The binder covers a patch of β-strands and neighbouring loops on its target, a YdhG-like domain-containing protein. Aromatic and aliphatic side chains share this surface with lysines and histidines, and the binder, a 91-residue helical miniprotein, meets it mostly with its first and third helices.

Target sequence: MENSIINPLQHYYEKQETATRECLLALKSIVLSVDENIVYKRKYQIPFFCYNELNLGFLWVHRKKIIVGFVEDKRFSSFNVERKKHSITTLEVNPLDDIPVDEIKQAFRQLITKYKH

Starting binder: QNVFKKVMQVGLLMEELEGANPREAVVILREAIRILKGLKRSGLGTDRQSYNIYRHSYRVLERALRRMPGNPEVRRLAREARRLAEQLLAQ

This is the structural model for those sequences.
Amino acid sequence: MENSIINPLQHYYEKQETATRECLLALKSIVLSVDENIVYKRKYQIPFFCYNELNLGFLWVHRKKIIVGFVEDKRFSSFNVERKKHSITTLEVNPLDDIPVDEIKQAFRQLITKYKH
Amino acid sequence: QNVFKKVMQVGLLMEELEGANPREAVVILREAIRILKGLKRSGLGTDRQSYNIYRHSYRVLERALRRMPGNPEVRRLAREARRLAEQLLAQ
Repeated sequence: MENSIINPLQHYYEKQETATRECLLALKSIVLSVDENIVYKRKYQIPFFCYNELNLGFLWVHRKKIIVGFVEDKRFSSFNVERKKHSITTLEVNPLDDIPVDEIKQAFRQLITKYKH
Repeated sequence: QNVFKKVMQVGLLMEELEGANPREAVVILREAIRILKGLKRSGLGTDRQSYNIYRHSYRVLERALRRMPGNPEVRRLAREARRLAEQLLAQ
């Protein structure tokens, strides 16, 4: 049985319609292009992105649209007396429309800048 | 109404709960309960991904109950969060 050795997200992509699958793969490439230290993994059965073990983002398919999630991981602020929640914002991508590449890259760059300090 | 943000916040709170001491767990659980109650009140159906997060949440909450058995407040809050997750799974 090979499914545990094969990319665990392969079935997630394969079950999508062609336009949605192609858009997901493009979004994956866009996010990974932002920084070489971004780690791509599966969480909650969906594509997830982490930076130095901190949550960074995710791709959620809902009704043939893709929700790009941007996560500011609260653990970044580390040892402050007051704990803050994870901050999550989202952007909806229609696979049939142009991807807002610069907006997505800029959002992830801003998060990574915070994580580096 | 951004339901995906709220559901994902629950998932991330459960990730935090896995490593939490009892004081941290109380804070995390109160916030998770607040969000879960809001999701239940919305009456929106549960899509496949939300189902996966609620099921994961249920399992994390069971582990928290076993890990911190001597803390009555954690026990009370974790049972409440687990009940809410279970209700959302049935939706």

Every structure and binding effect described here is computed rather than measured. Each trial ranks a variant with a single edit against the working design, the best sequence up to that point.

## Trial 1: Q9E

Binder Gln9, on helix 1, rests against target His86 and hydrogen-bonds to its backbone. The bottom line on Q9E: predicted binding is about the same, and the edit is not kept. The glutamate lies against target Ile88 instead, which suggests that the original hydrogen bond is dispensable.

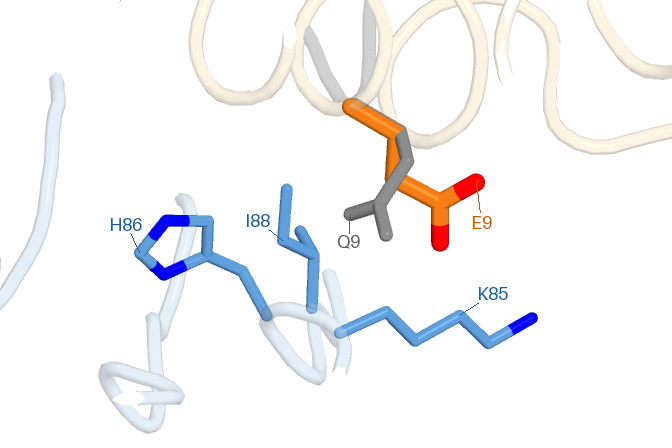
Q9E beside target Lys85, His86 and Ile88, with the old side chain in gray, the new one in orange and target residues in blue. Throughout, dashed lines are the polar contacts of just the one model drawn; only those that persist from model to model count as bonds in the text.

## Trial 2: L12K

Further along helix 1, binder Leu12 nestles against target His86 and Ile88. Under L12K, interaction with the target is predicted to be strongly disfavoured, so leucine stays. The variant cannot be placed reliably on the target, leaving its contacts unknown. A plausible cause is the cost of putting a charge where a greasy side chain fitted.

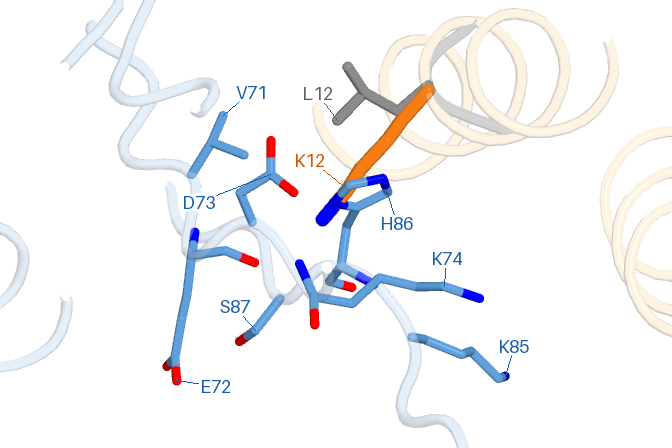
L12K, laid onto the earlier design's pose, near target Val71, Lys74, Lys85 and His86.

## Trial 3: F4Y

Binder Phe4, early in helix 1, touches target Trp60, His62 and Ile67. Carrying F4Y, the binder is predicted to bind better, and this becomes the working design. Tyrosine keeps the same partners, while binder Asp47 loses a hydrogen bond to target His62. The added hydroxyl may suit this partly polar spot, but the contacts do not explain the gain.

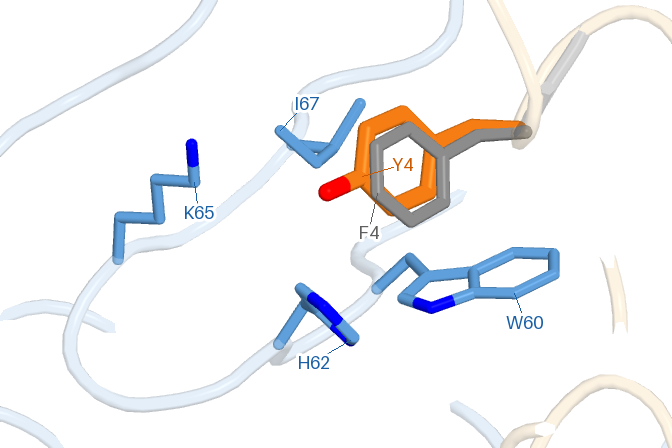
F4Y with target Trp60, His62, Lys65 and Ile67.

## Trial 4: I53T

On helix 3, binder Ile53 leans on the rings of target Tyr44 and Trp60. With I53T, the modelled association seems to deteriorate sharply, and isoleucine is retained. Threonine only grazes target Tyr44 and no longer reaches Trp60. Being smaller and more polar, it probably leaves this aromatic surface poorly covered.

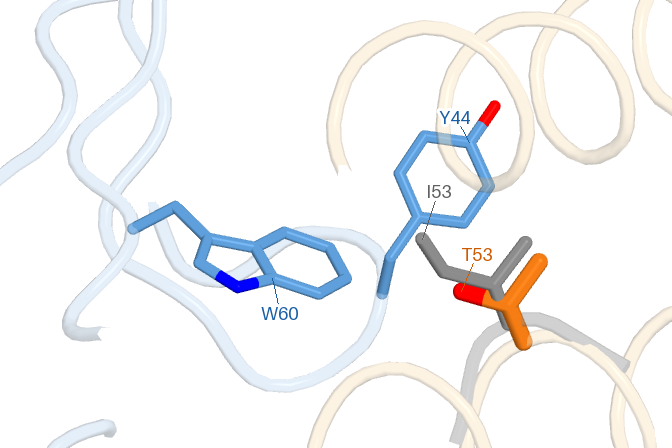
I53T next to target Tyr44 and Trp60.

## Trial 5: Y4W

Binder Tyr4 sits against target Trp60, His62 and Ile67. Y4W leaves the predicted hold on the target looser, so tyrosine remains. Tryptophan keeps those neighbours and adds target Thr90, but binder Asn2 loses its hydrogen bond to that threonine, and binder Asp47 its packing against target His62. The bigger ring may crowd the site.

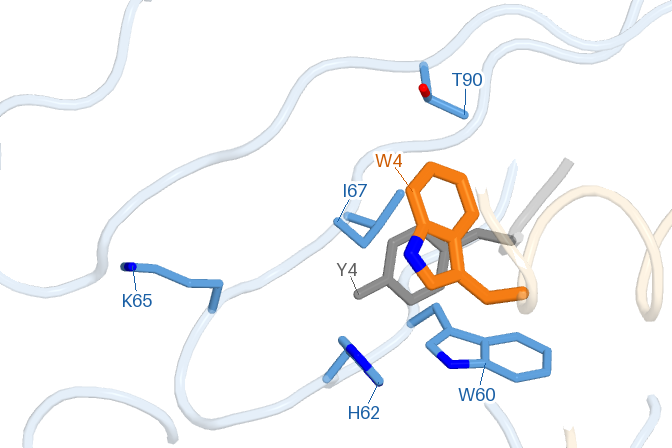
Y4W among target Trp60, His62, Ile67 and Thr90.

## Trial 6: E16R

In the working design, binder Glu16 on helix 1 forms a salt bridge with target Arg83 and hydrogen-bonds to target His86 and the Lys85 backbone. The verdict on E16R: computed binding is essentially unaffected, and glutamate stays. Arginine touches target Lys84 and His86 and bonds to the Lys84 backbone. This loop apparently offers partners for either charge.

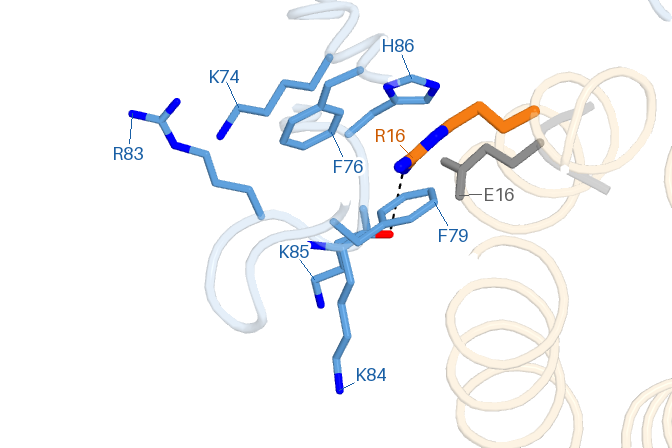
E16R near target Lys74, Arg83, Lys84, Lys85 and His86.

## Trial 7: V27S

Binder Val27, on helix 2, contacts target Arg83. Under V27S, the interaction is expected to be largely unaffected, and the edit is set aside. Serine finds no lasting partner on the target, while binder Leu12 picks up target Val71. The valine's contact probably contributes little.

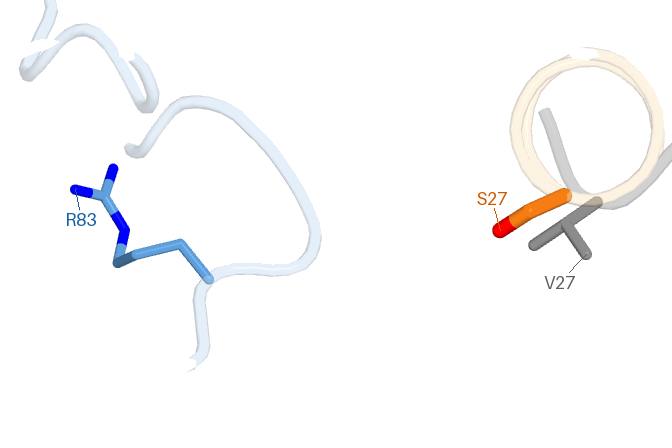
V27S and target Arg83.

## Trial 8: K5E

Binder Lys5, on helix 1, lies against target Ile88. Carrying K5E, the binder improves on the working design in predicted binding, and the edit joins F4Y.

Glutamate extends along target Ile88, Thr89 and Thr90, hydrogen-bonding to both the backbone and side chain of Thr90. Binder Tyr4 also gains a hydrogen bond to target His62, and binder Leu12 a contact with target Val71. A carboxylate can accept hydrogen bonds where lysine's ammonium cannot, which likely helps fasten this end of the helix.

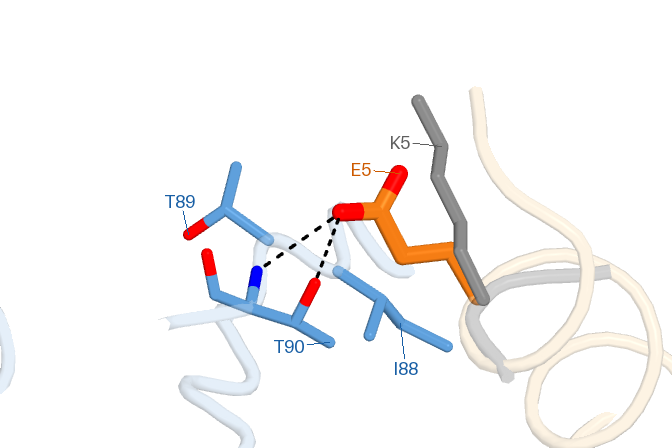
K5E alongside target Ile88, Thr89 and Thr90.

## Trial 9: E15L

Binder Glu15, on helix 1, makes a salt bridge with target Lys43 and a hydrogen bond with target Asn55. With E15L, the computed association seems to weaken greatly, so the edit is dropped. Leucine touches target Tyr44 but can make neither polar interaction, and the new packing is apparently a poor substitute.

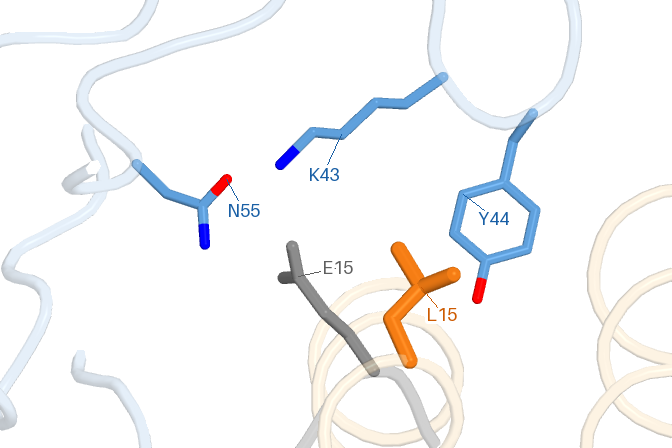
E15L with target Lys43, Tyr44 and Asn55.

## Trial 10: Y4M

Binder Tyr4 now hydrogen-bonds to target His62 as well as touching it, Trp60 and Ile67. Y4M loosens the binder's predicted hold, and tyrosine keeps its place. Methionine reaches the same residues without the hydrogen bond. Losing the hydroxyl, and trading a rigid ring for a flexible chain, may both matter.

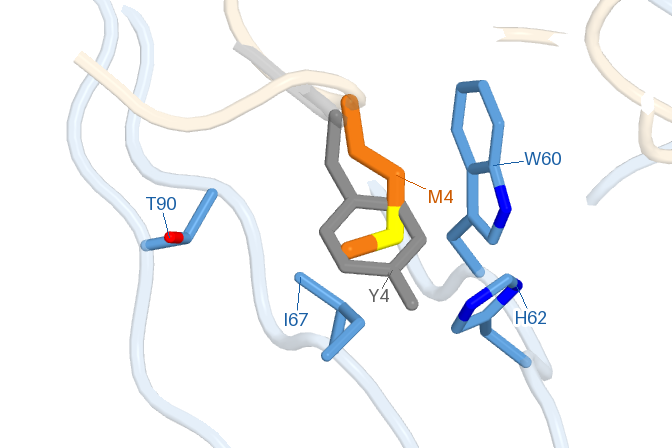
Y4M beside target Trp60, His62, Ile67 and Thr90.

## Trial 11: M8L

Binder Met8 reaches from helix 1 into a cluster of target Tyr44, Phe48, Phe58, Trp60 and Ile88. The bottom line on M8L: much poorer predicted binding, so methionine stays.

Leucine misses target Trp60, and binder Asn2 and Glu5 each lose a hydrogen bond to target Thr90. Both side chains are hydrophobic, so shape is the likely issue: slender methionine can bend among the rings in a way that shorter, branched leucine cannot.

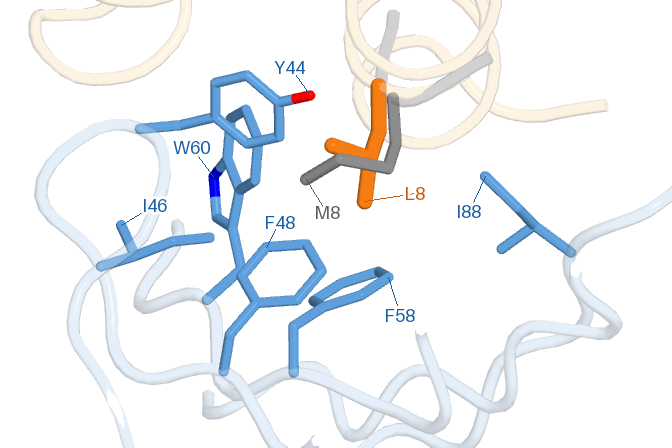
M8L among target Tyr44, Phe48, Phe58, Trp60 and Ile88.

## Trial 12: Y4P

This edit puts proline in place of binder Tyr4, the ring that meets target Trp60, His62 and Ile67. Under Y4P, the modelled interaction is disfavoured, and the working design stands. Proline touches the same residues but cannot hydrogen-bond to target His62, and binder Glu5 loses its bonds to target Thr90. Its constrained backbone may shift the start of the helix.

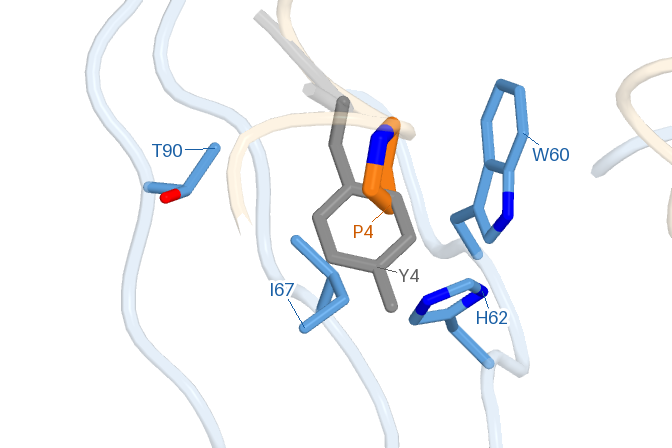
Y4P with target Trp60, His62, Ile67 and Thr90.

## Trial 13: R34W

Binder Arg34, on helix 2, has no persistent contact with the target in the working design. Carrying R34W, the binder is about unchanged in predicted binding, and the edit is not adopted. Tryptophan does not engage the target either, so this position is probably too peripheral for extra bulk to help.

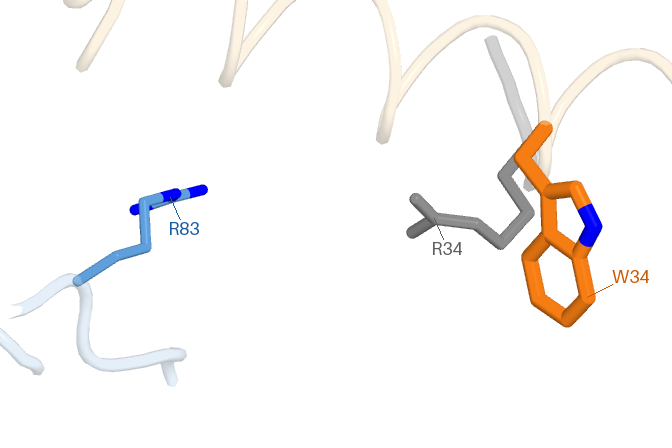
R34W shown with target Arg83.

## Trial 14: Q9G

Binder Gln9 touches target His86 and Ile88 and bonds to the His86 backbone. With Q9G, the computed association seems to hold, and glutamine remains. Glycine merely brushes target Ile88, and binder Asp47 loses a hydrogen bond to target Trp60. Together with Q9E, this suggests that the side chain at position 9 adds little, despite lying in the interface.

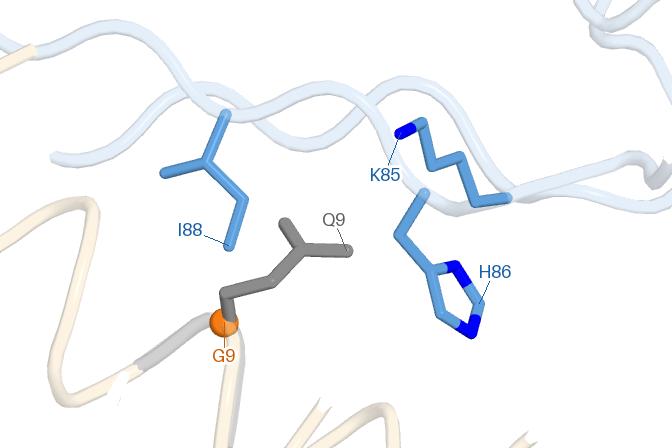
Q9G near target Lys85, His86 and Ile88.

## Trial 15: Q49T

Binder Gln49, on helix 3, rests on target Ile46 and Trp60. Q49T leaves the predicted hold on the target tighter and is carried forward with F4Y and K5E.

Threonine keeps both partners, while binder Asn52, a turn away, now touches target Tyr44 and hydrogen-bonds to its backbone. The shorter side chain may let helix 3 settle more snugly against the target.

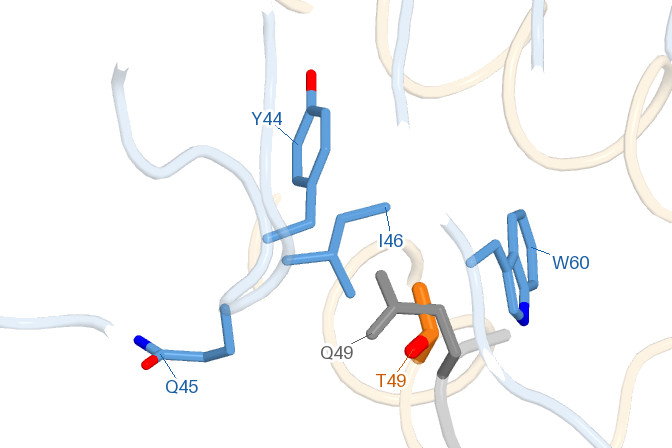
Q49T beside target Tyr44, Gln45, Ile46 and Trp60.

## Trial 16: G11K

Binder Gly11, within helix 1, hydrogen-bonds through its backbone to target Tyr44. The verdict on G11K: far poorer computed binding, so glycine is kept.

Lysine lies against target Tyr44, but the backbone bond is gone. Binder Glu15 also loses its bond to target Asn55, and binder Leu12 and Glu31 part from target Val71 and Lys85, respectively. Glycine probably allows a close approach that a long side chain obstructs.

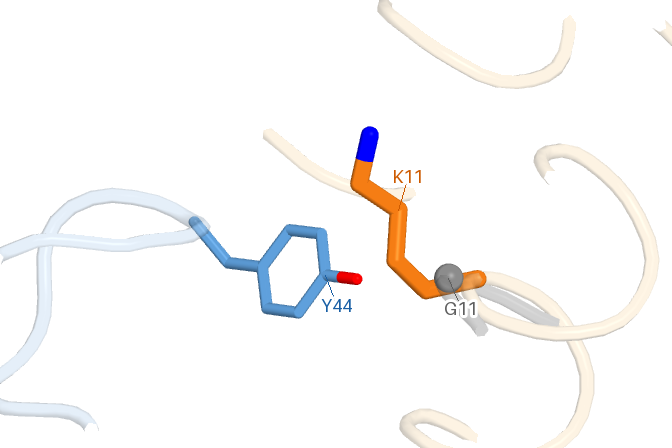
G11K next to target Tyr44.

## Trial 17: E16V

Binder Glu16 now forms its salt bridge with target Lys74 and still hydrogen-bonds to target His86. Under E16V, the interaction is expected to be much the same, and the edit is left out. Valine gives up both links and touches target Arg75. Since arginine was tolerated too, these polar contacts seem to bring little net benefit, perhaps because water competes for them.

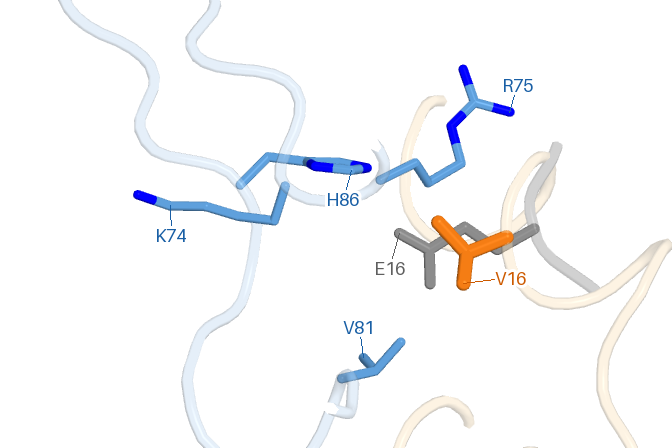
E16V with target Lys74, Arg75, Val81 and His86.

## Trial 18: E5M

Binder Glu5 runs along target Ile88, Thr89 and Thr90 and hydrogen-bonds to the last of these. Carrying E5M, the binder is impaired in predicted binding, so glutamate stays. Methionine touches only target Ile88, just as lysine did. That supports the idea that glutamate helps through its hydrogen bonds, beyond simply removing a positive charge.

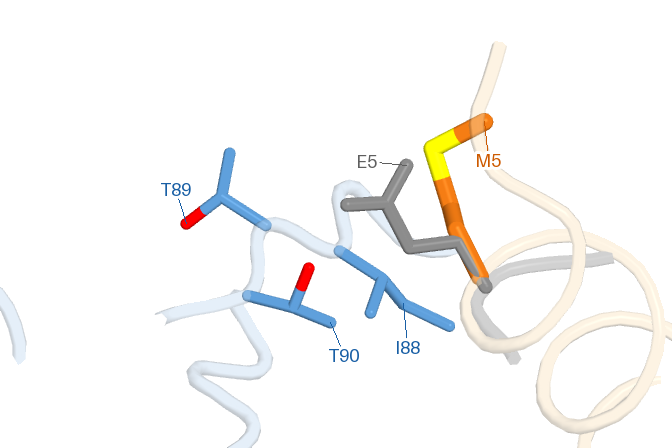
E5M alongside target Ile88, Thr89 and Thr90.

## Trial 19: R48K

Binder Arg48, on helix 3, sits near another positive charge, target Lys15. With R48K, the modelled association seems to hold steady, and arginine remains. Lysine puts the same charge near the same neighbour, so any repulsion presumably persists.

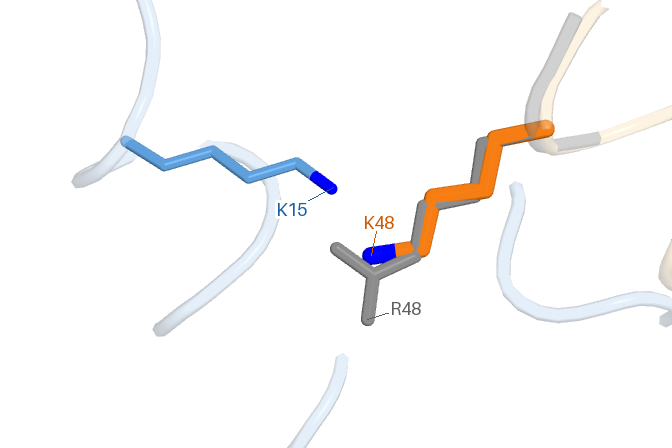
R48K and target Lys15.

## What this target wants

The best design overall carries F4Y, K5E and Q49T. It is predicted to bind far better than the starting sequence, and its interface is modelled with confidence.

Final binder: QNVYEKVMQVGLLMEELEGANPREAVVILREAIRILKGLKRSGLGTDRTSYNIYRHSYRVLERALRRMPGNPEVRRLAREARRLAEQLLAQ

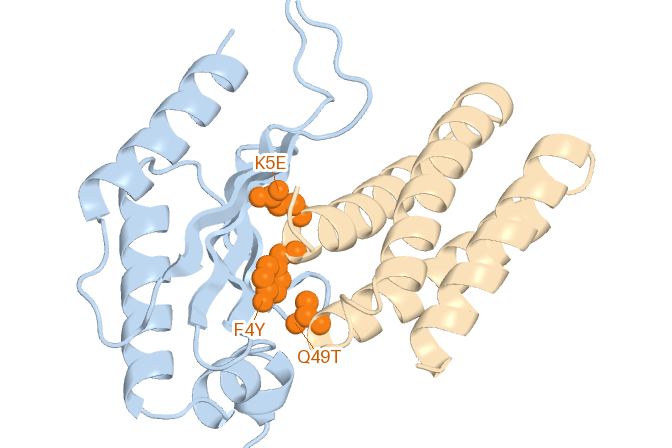
The whole final complex, with the target in pale blue, the binder in pale orange and the side chains that differ from the start as orange spheres.

The predictions favour a well-fitted hydrophobic centre over target Tyr44, Phe48, Phe58, Trp60 and Ile88. On the binder, that means flexible methionine at position 8, leucine at 12 and isoleucine at 53, with glycine at 11 leaving room for target Tyr44.

Around that centre, they favour particular polar partners: binder Glu15 for target Lys43 and Asn55, and binder Glu5 for target Thr90. Tyrosine is the best of the residues tried at binder position 4, and compact threonine is preferred to glutamine at 49. Binder positions 9, 16, 27, 34 and 48 tolerate the edits tried, so a modelled hydrogen bond or salt bridge does not by itself mark a position as important.

The changes to avoid, on these predictions, are a larger ring or a non-aromatic residue at binder position 4, loss of the carboxylate at 5 and, above all, branching at 8, bulk at 11, a positive charge at 12, a hydrophobic replacement at 15 or a small polar side chain at 53.